# Side-chain preferences of a minibinder against a Nitrososphaerota CoA pyrophosphatase

A protein surface that mixes hydrocarbon, charge and exposed backbone poses a difficult chemical problem. A binder must cover the nonpolar parts without stripping water from polar groups that it cannot pair. The site considered here, on a CoA pyrophosphatase from Nitrososphaerota, was of this kind: isoleucine, proline and methionine lay among charged residues across loops, strands and a stretch of helix.

The target sequence, possibly one domain of the enzyme, was: MEVDFIRDSLACPLDPVLDEPGWRPAAVLLLICGRIPHVIMTEKPQHMRVHAGEISFPGGKPESVDADLCETALREAREEIGYGADRRSVVGQLGAVHTMNSRFTILPFVAVQERIPSMRANAEVDAILCIPLEPLLKTLAADTRRGKGMFTLQYMNKTIWGASARILEQVSSRLAGHRAGMR

The starting 90-residue minibinder was: VEFSEEQQAAIEEIKRLAEEGEDLTKSELGLKVFQVLDNDAEVTEEQLEELIRILKEEAEEAEDPGEKRRFEVAAENTEWYLMGVKAFNQ

Structure prediction before any mutation:
Amino acid sequence: MEVDFIRDSLACPLDPVLDEPGWRPAAVLLLICGRIPHVIMTEKPQHMRVHAGEISFPGGKPESVDADLCETALREAREEIGYGADRRSVVGQLGAVHTMNSRFTILPFVAVQERIPSMRANAEVDAILCIPLEPLLKTLAADTRRGKGMFTLQYMNKTIWGASARILEQVSSRLAGHRAGMR
Amino acid sequence: VEFSEEQQAAIEEIKRLAEEGEDLTKSELGLKVFQVLDNDAEVTEEQLEELIRILKEEAEEAEDPGEKRRFEVAAENTEWYLMGVKAFNQ
Repeated sequence: MEVDFIRDSLACPLDPVLDEPGWRPAAVLLLICGRIPHVIMTEKPQHMRVHAGEISFPGGKPESVDADLCETALREAREEIGYGADRRSVVGQLGAVHTMNSRFTILPFVAVQERIPSMRANAEVDAILCIPLEPLLKTLAADTRRGKGMFTLQYMNKTIWGASARILEQVSSRLAGHRAGMR
Repeated sequence: VEFSEEQQAAIEEIKRLAEEGEDLTKSELGLKVFQVLDNDAEVTEEQLEELIRILKEEAEEAEDPGEKRRFEVAAENTEWYLMGVKAFNQ
């Protein structure tokens, strides 16, 4: 699966705003990069009391300097992993996901490029994970323990779950739907 | 199986990082492999299989438990990359 196919499958007009009373807005960046497509994820430090070792995407809450949530995603990626692309690198967005425990609405933005960029983790990130996308997506499974519409993926000896898994399920669905539409 | 000069340099950098005991999260050993091998030098499945063998052999020979683990992680990262290459070549 080539990067151009992935770009075309995930490309859409941006609607980079959230207005949901009672929910906290957040944005994440899905960076897909490399000749062999990889997704960039982050691992939280193991010694944290909350989310220790959790695998997620670069992202966070909006700040007053952000013009919209797309700018939030780009700023957080620059801060957390040193990824300094401009807004033109963002080809689309996925459907928002809701976190039940923390009450966030997370809007995922998608950046796609052919080269794996130089990156460096900050203090909030224990590791930058460069994960081959197709093998990762083949591990997608229902998370029946957490309920309907919940998923897991497996990478090495780690489980991706929760919001991150739901976001990756949308990627899988978009790629499958685009492939079928090209027949 | 032969490696190009660029590929060999990447292999030696991986060995150096694993031997020196640098914080893998800071050095990003797996990311370094992907950056050099994917961006700059196209690797074959056969070359990746040989690299995996080399890294596992280094892990078996390592006396320090930390060094051993770092080589094992590097080998597993390379196995994942090979799975990606196999999917791409289909």

The binder met the target mainly through two helices. Helix 2 ran past target Cys130 and the loops bearing Arg35 and Ile116, while helix 4 faced target Ile36, Pro132, Pro135, Tyr155 and Met156. Each round made one swap in the binder and compared the variant with the running best, initially the starting design. All structures and outcomes reflect how a predictive model saw the interface; none was measured in a laboratory.

(1) V85E, in helix 4, was disfavored by the calculation and was not kept. Val85 had rested against target Ile36, whereas the glutamate formed a salt bridge with target Arg35. The ion pair apparently did not repay the loss of a nonpolar contact and the cost of bringing a carboxylate near the isoleucine.

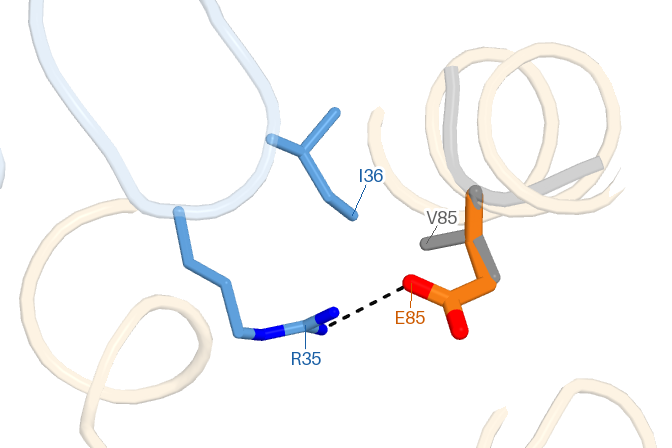
V85E beside target Arg35 and Ile36, with the old side chain in gray, the new one in orange and target residues in blue. The close-ups each come from a single predicted structure, whose polar contacts are dashed; only those that persist from model to model count as bonds in the text.

(2) Predicted binding was weaker with L31G in helix 2, and the leucine stayed. Leu31 had covered target Met119 and Cys130, but glycine kept no stable contact. A new hydrogen bond from binder Gln35 to target Ser118 did not make up the difference. The swap probably exposed a hydrophobic patch, and glycine's flexibility may also have loosened the helix.

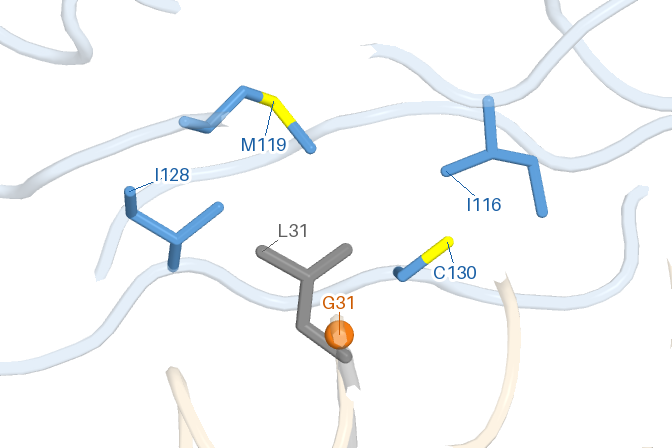
L31G with target Ile116, Met119, Ile128 and Cys130.

(3) N39I, also in helix 2, left predicted binding about the same and was not adopted. Asn39 had only grazed target Arg115, while Ile39 hydrogen-bonded to target Arg35 through its own backbone. Binder Asp40 gained a salt bridge to that arginine, and binder Asp38 traded part of its hold on the Arg35 loop for a hydrogen bond to the backbone of target Ile116. These gains and losses seem to have cancelled.

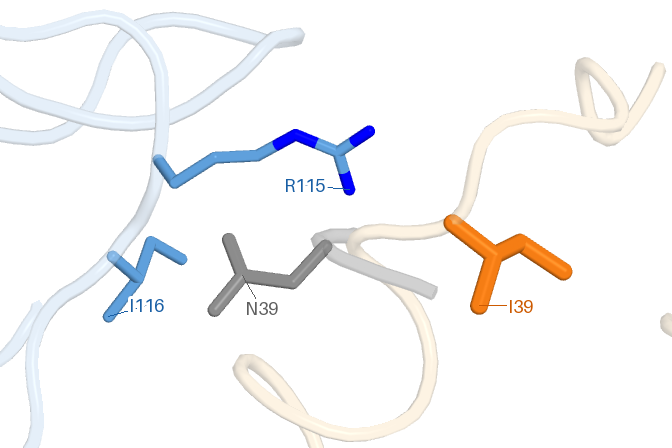
N39I with target Arg115 and Ile116.

(4) The calculation was indifferent to M83L in helix 4, so methionine remained. Both side chains lay against target Pro135, suggesting that either could supply the nonpolar surface suited to a proline ring. A salt bridge that appeared between binder Lys26 and target Asp126 brought no evident advantage.

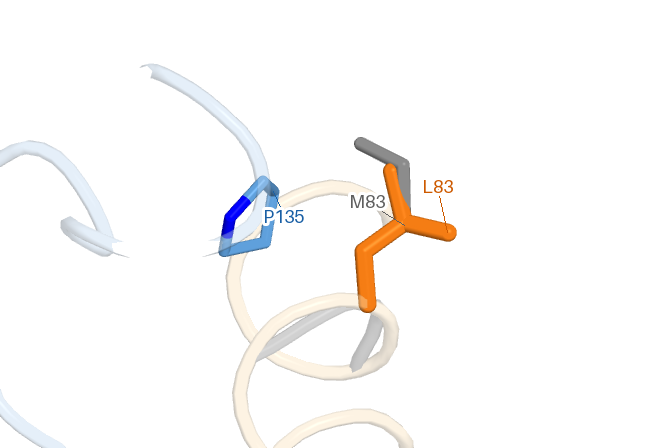
M83L with target Pro135.

(5) G84W, in helix 4, was strongly disfavored by the calculation and discarded. Gly84 had made only glancing contact with target Ile36, Pro132 and Pro135. Tryptophan engaged both prolines and target Tyr155, but binder Tyr81, Met83 and Ala87 lost their respective contacts with target His38, Pro135 and Glu134. The indole probably acted as a wedge where glycine had allowed the helix to approach closely.

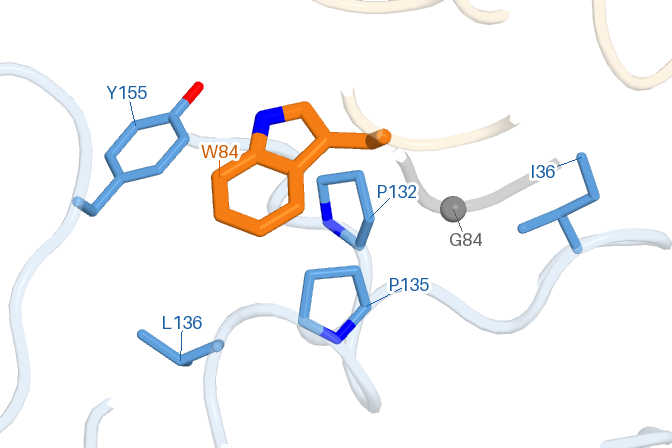
G84W among target Ile36, Pro132, Pro135, Leu136 and Tyr155.

(6) With A87L, one turn further along helix 4, predicted binding was stronger, and this variant became the running best. Alanine had reached only target Glu134; leucine kept that contact and extended to Pro135 and Lys138 on the same target helix. The gain plausibly came from covering the proline ring and the aliphatic portions of the two charged side chains.

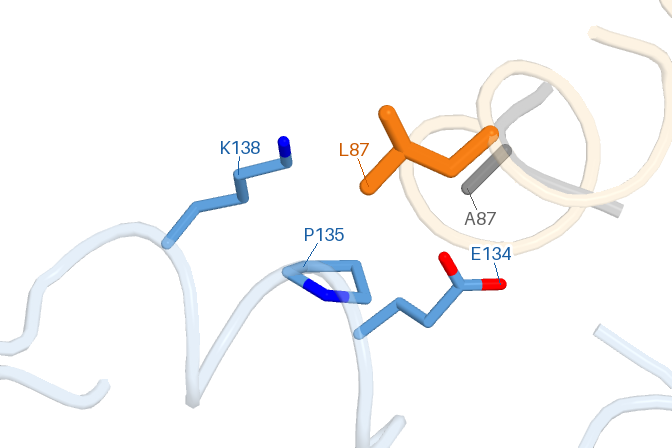
A87L with target Glu134, Pro135 and Lys138.

(7) S27A, in helix 2, was favored by the calculation and carried forward alongside A87L. Serine and alanine both sat against Ala127 in a target strand, and binder Asn39 lost its contacts with target Arg115 and Ile116, so the contacts alone did not explain the gain. A methyl group may have suited its nonpolar partner better than a hydroxyl, and alanine is also the better helix former.

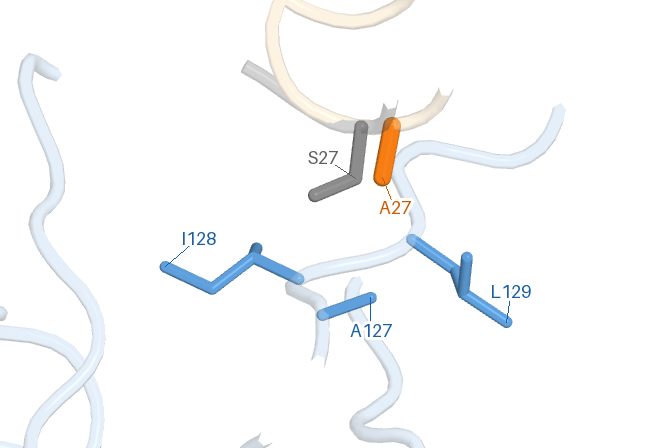
S27A with target Ala127, Ile128 and Leu129.

(8) G84S made predicted binding much weaker, and glycine was retained. In the running best, Gly84 lay just within reach of target Ile36 and Pro135, whereas serine pressed against target Pro132 and Pro135. Binder Asn39 recovered its contacts without rescuing the variant. Since both a small polar residue and a large aromatic one fared badly, the likeliest inference was that this spot on helix 4 had almost no room for a side chain.

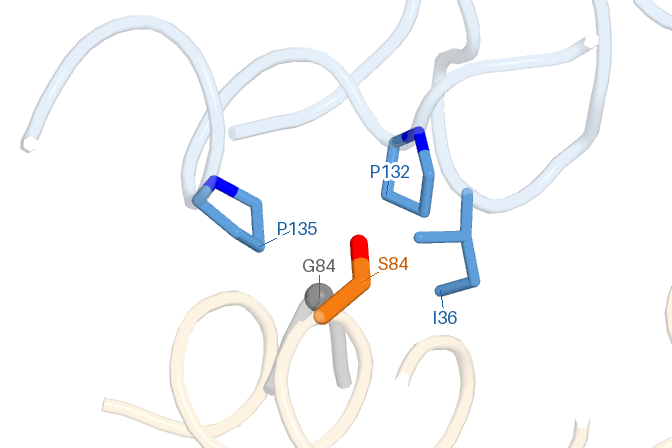
G84S with target Ile36, Pro132 and Pro135.

(9) The helix 2 swap D38W was heavily disfavored by the calculation and set aside. Asp38 had nestled among target Gly34, Arg35 and Ile116, hydrogen-bonding to the backbone of Arg35 and Ile36. Tryptophan found no lasting contact, and the binder shifted on the target. Binder Ala27 and Leu31 left their partners, while binder Gln35 reached target His38 and binder Asn77 reached target Tyr155 and Met156. The compact carboxylate, well suited to backbone amides, had probably anchored the original arrangement.

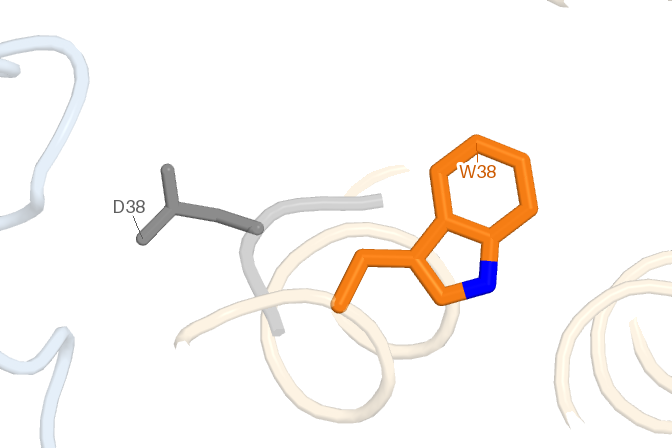
D38W, with the old binder laid onto the new pose and no target residue close enough to be drawn.

(10) For Y81R in helix 4, predicted binding was far weaker, leaving the running best unchanged. Tyr81 had leaned on target Ile36 and His38, but arginine merely brushed target His38 and Pro132. On helix 2, binder Leu31, Phe34 and Asp38 lost contact with target Cys130, Pro132 and Gly34, respectively. The aromatic ring may have helped seat both helices in a way that a flexible, charged chain could not.

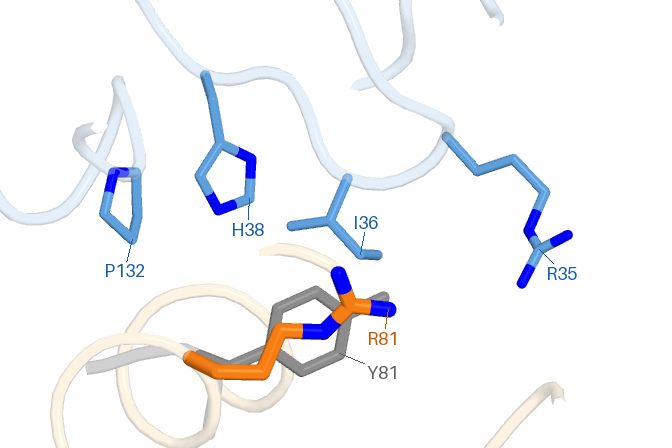
Y81R with target Arg35, Ile36, His38 and Pro132.

(11) F88V, near the end of helix 4, made no appreciable difference to predicted binding and was not taken up. Phe88 had touched target Met1, Glu2 and Ile36, and valine kept all but Glu2. The extra reach of the ring therefore appeared to contribute little.

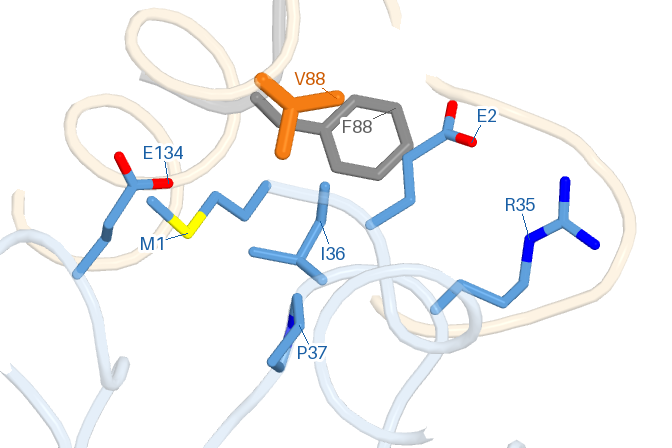
F88V with nearby target residues, including Met1, Glu2 and Ile36.

(12) D40E, in helix 2, was neither favored nor disfavored by the calculation, and aspartate stayed. Asp40 had formed a salt bridge with target Arg115, whereas the longer glutamate only skimmed target Arg35. The bridge seemed dispensable, as ion pairs often are when water competes for both charges.

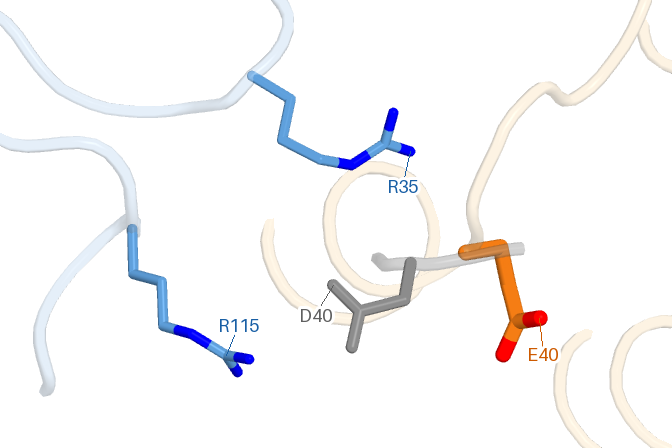
D40E with target Arg35 and Arg115.

(13) L87R weakened predicted binding, so the leucine from round 6 was kept. Arginine met the same target residues, Glu134, Pro135 and Lys138, but placed its positive charge close to that of the lysine. Repulsion there probably outweighed any attraction to the glutamate. Taken with alanine and leucine, this suggested that position 87 benefited from added reach when the side chain was nonpolar.

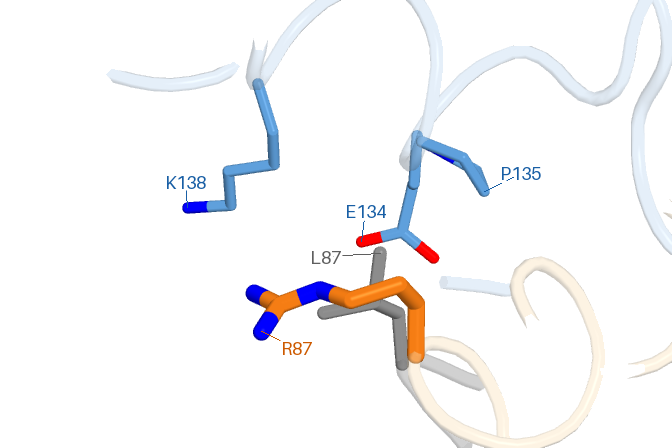
L87R with target Glu134, Pro135 and Lys138.

(14) V43F, in the loop after helix 2, was favored by the calculation and joined the running best. Neither valine nor phenylalanine made a persistent contact with the target, so any effect was presumably indirect. Binder Asn39 settled against target Arg115 and Ile116 and hydrogen-bonded to the latter's backbone, while binder Asp40 lost its salt bridge to Arg115. The larger residue may have adjusted the end of helix 2, although the Asn39 contacts had not tracked the outcome in rounds 7 and 8.

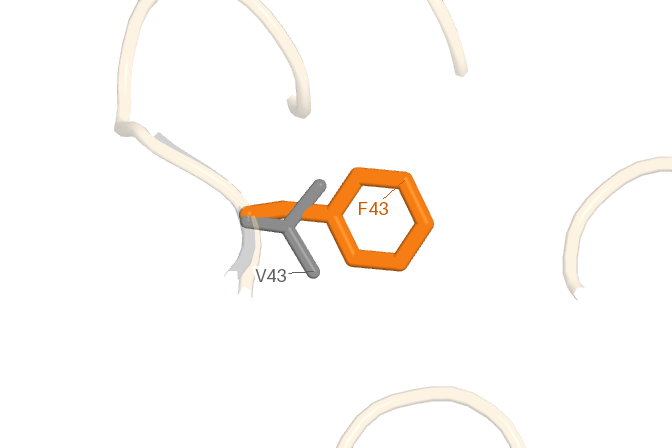
V43F, with no target residue close enough to be drawn.

(15) Predicted binding held level with W80Y in helix 4, and tryptophan was retained. Trp80 had spanned target Pro132, Pro135, Tyr155 and Met156. Tyrosine gave up the prolines, kept the other partners and added a hydrogen bond to the Met156 backbone, which may have compensated for its smaller ring.

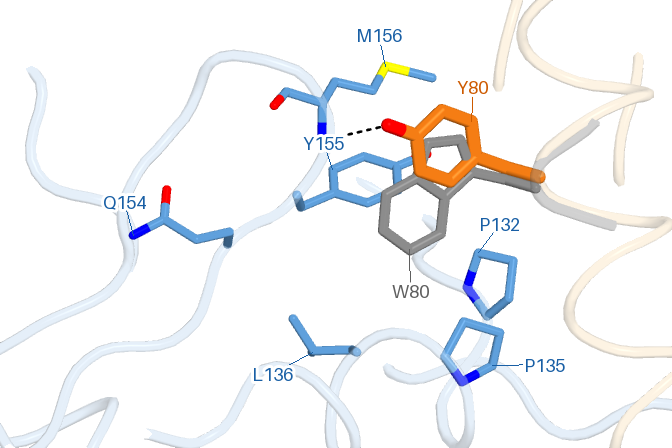
W80Y with nearby target residues, including Pro132, Pro135, Tyr155 and Met156.

(16) F88A was roughly neutral in the calculation and was not carried forward. Of the ring's target partners, Met1, Glu2 and Ile36, alanine kept only Met1, and binder Ala27 also parted from target Ala127. As with valine, the result implied that the interface did not depend on bulk at position 88.

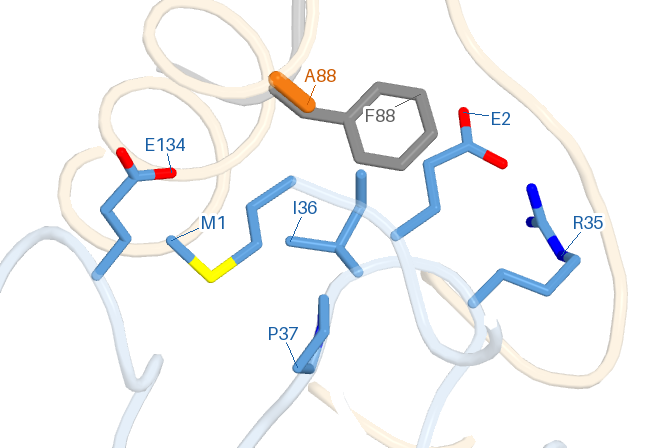
F88A with nearby target residues, including Met1, Glu2 and Ile36.

(17) At the same position, F88W gave weaker predicted binding, and phenylalanine remained. Tryptophan left target Met1, kept Glu2 and Ile36, and spread onto target Ile6, Pro37 and Glu134. Because the smaller residues had been tolerated, the indole may have crowded this corner of the site. The loss of Met1, which every tolerated residue had touched, was another possible cause.

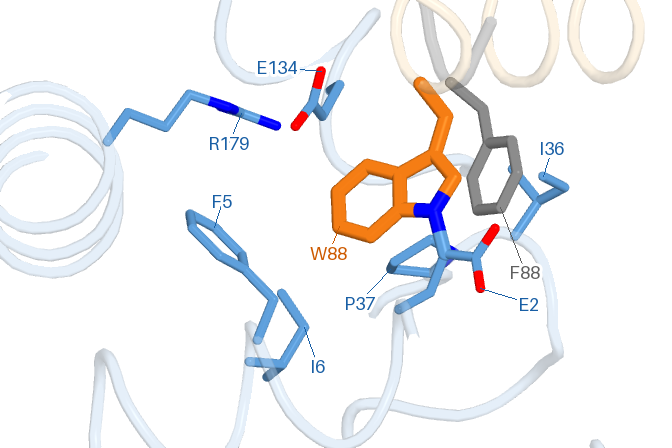
F88W with nearby target residues, including Glu2, Ile6, Ile36, Pro37 and Glu134.

(18) V36I, in helix 2, left predicted binding essentially unchanged, and the running best stood. Neither residue engaged the target consistently, so an extra methylene group on a similar branched side chain presumably had little to act on.

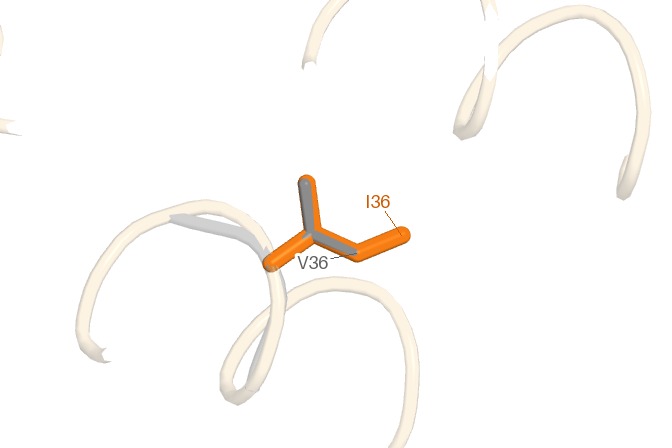
V36I, with no target residue near enough to appear.

The best design overall was that of round 14, S27A + V43F + A87L. Its predicted binding was far stronger than that of the starting design, and its interface was modelled with confidence.

Its sequence was: VEFSEEQQAAIEEIKRLAEEGEDLTKAELGLKVFQVLDNDAEFTEEQLEELIRILKEEAEEAEDPGEKRRFEVAAENTEWYLMGVKLFNQ

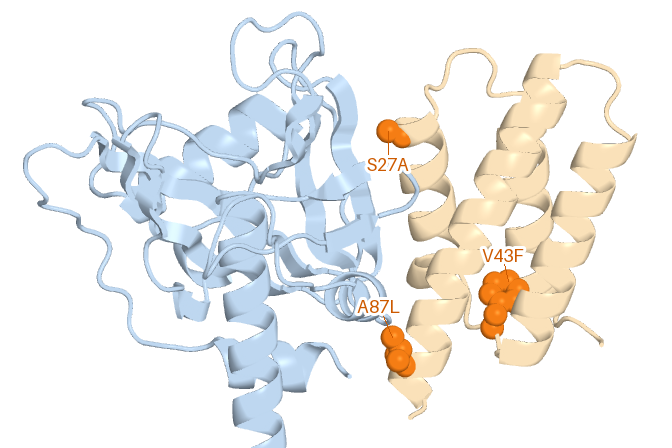
The whole final complex, with the target in pale blue, the binder in pale orange and the side chains that differ from the start as orange spheres.

Taken together, the predictions favored a close-fitting, largely nonpolar binder face with a polar anchor. On helix 2, this meant a hydrophobic side chain at position 31 over target Met119 and Cys130, alanine rather than serine at 27, and aspartate at 38 to hydrogen-bond with the backbone of target Arg35 and Ile36. On helix 4, it meant glycine at 84, an aromatic ring at 81 and a nonpolar residue at 85 around target Ile36, and leucine at 87 reaching target Pro135 and Lys138. Phenylalanine was preferred at binder position 43, probably for an indirect reason. Binder positions 36, 39, 40, 80 and 83 tolerated the one alternative tried at each, and 88 accepted smaller residues.

The predictions argued against removing the side chain at binder position 31, adding one at 84, placing tryptophan at 38 or 88, and introducing arginine at 81 or 87 or glutamate at 85. Salt bridges seemed to count for little; what the calculation favored was covering the target's nonpolar patches and pairing its exposed backbone without crowding either.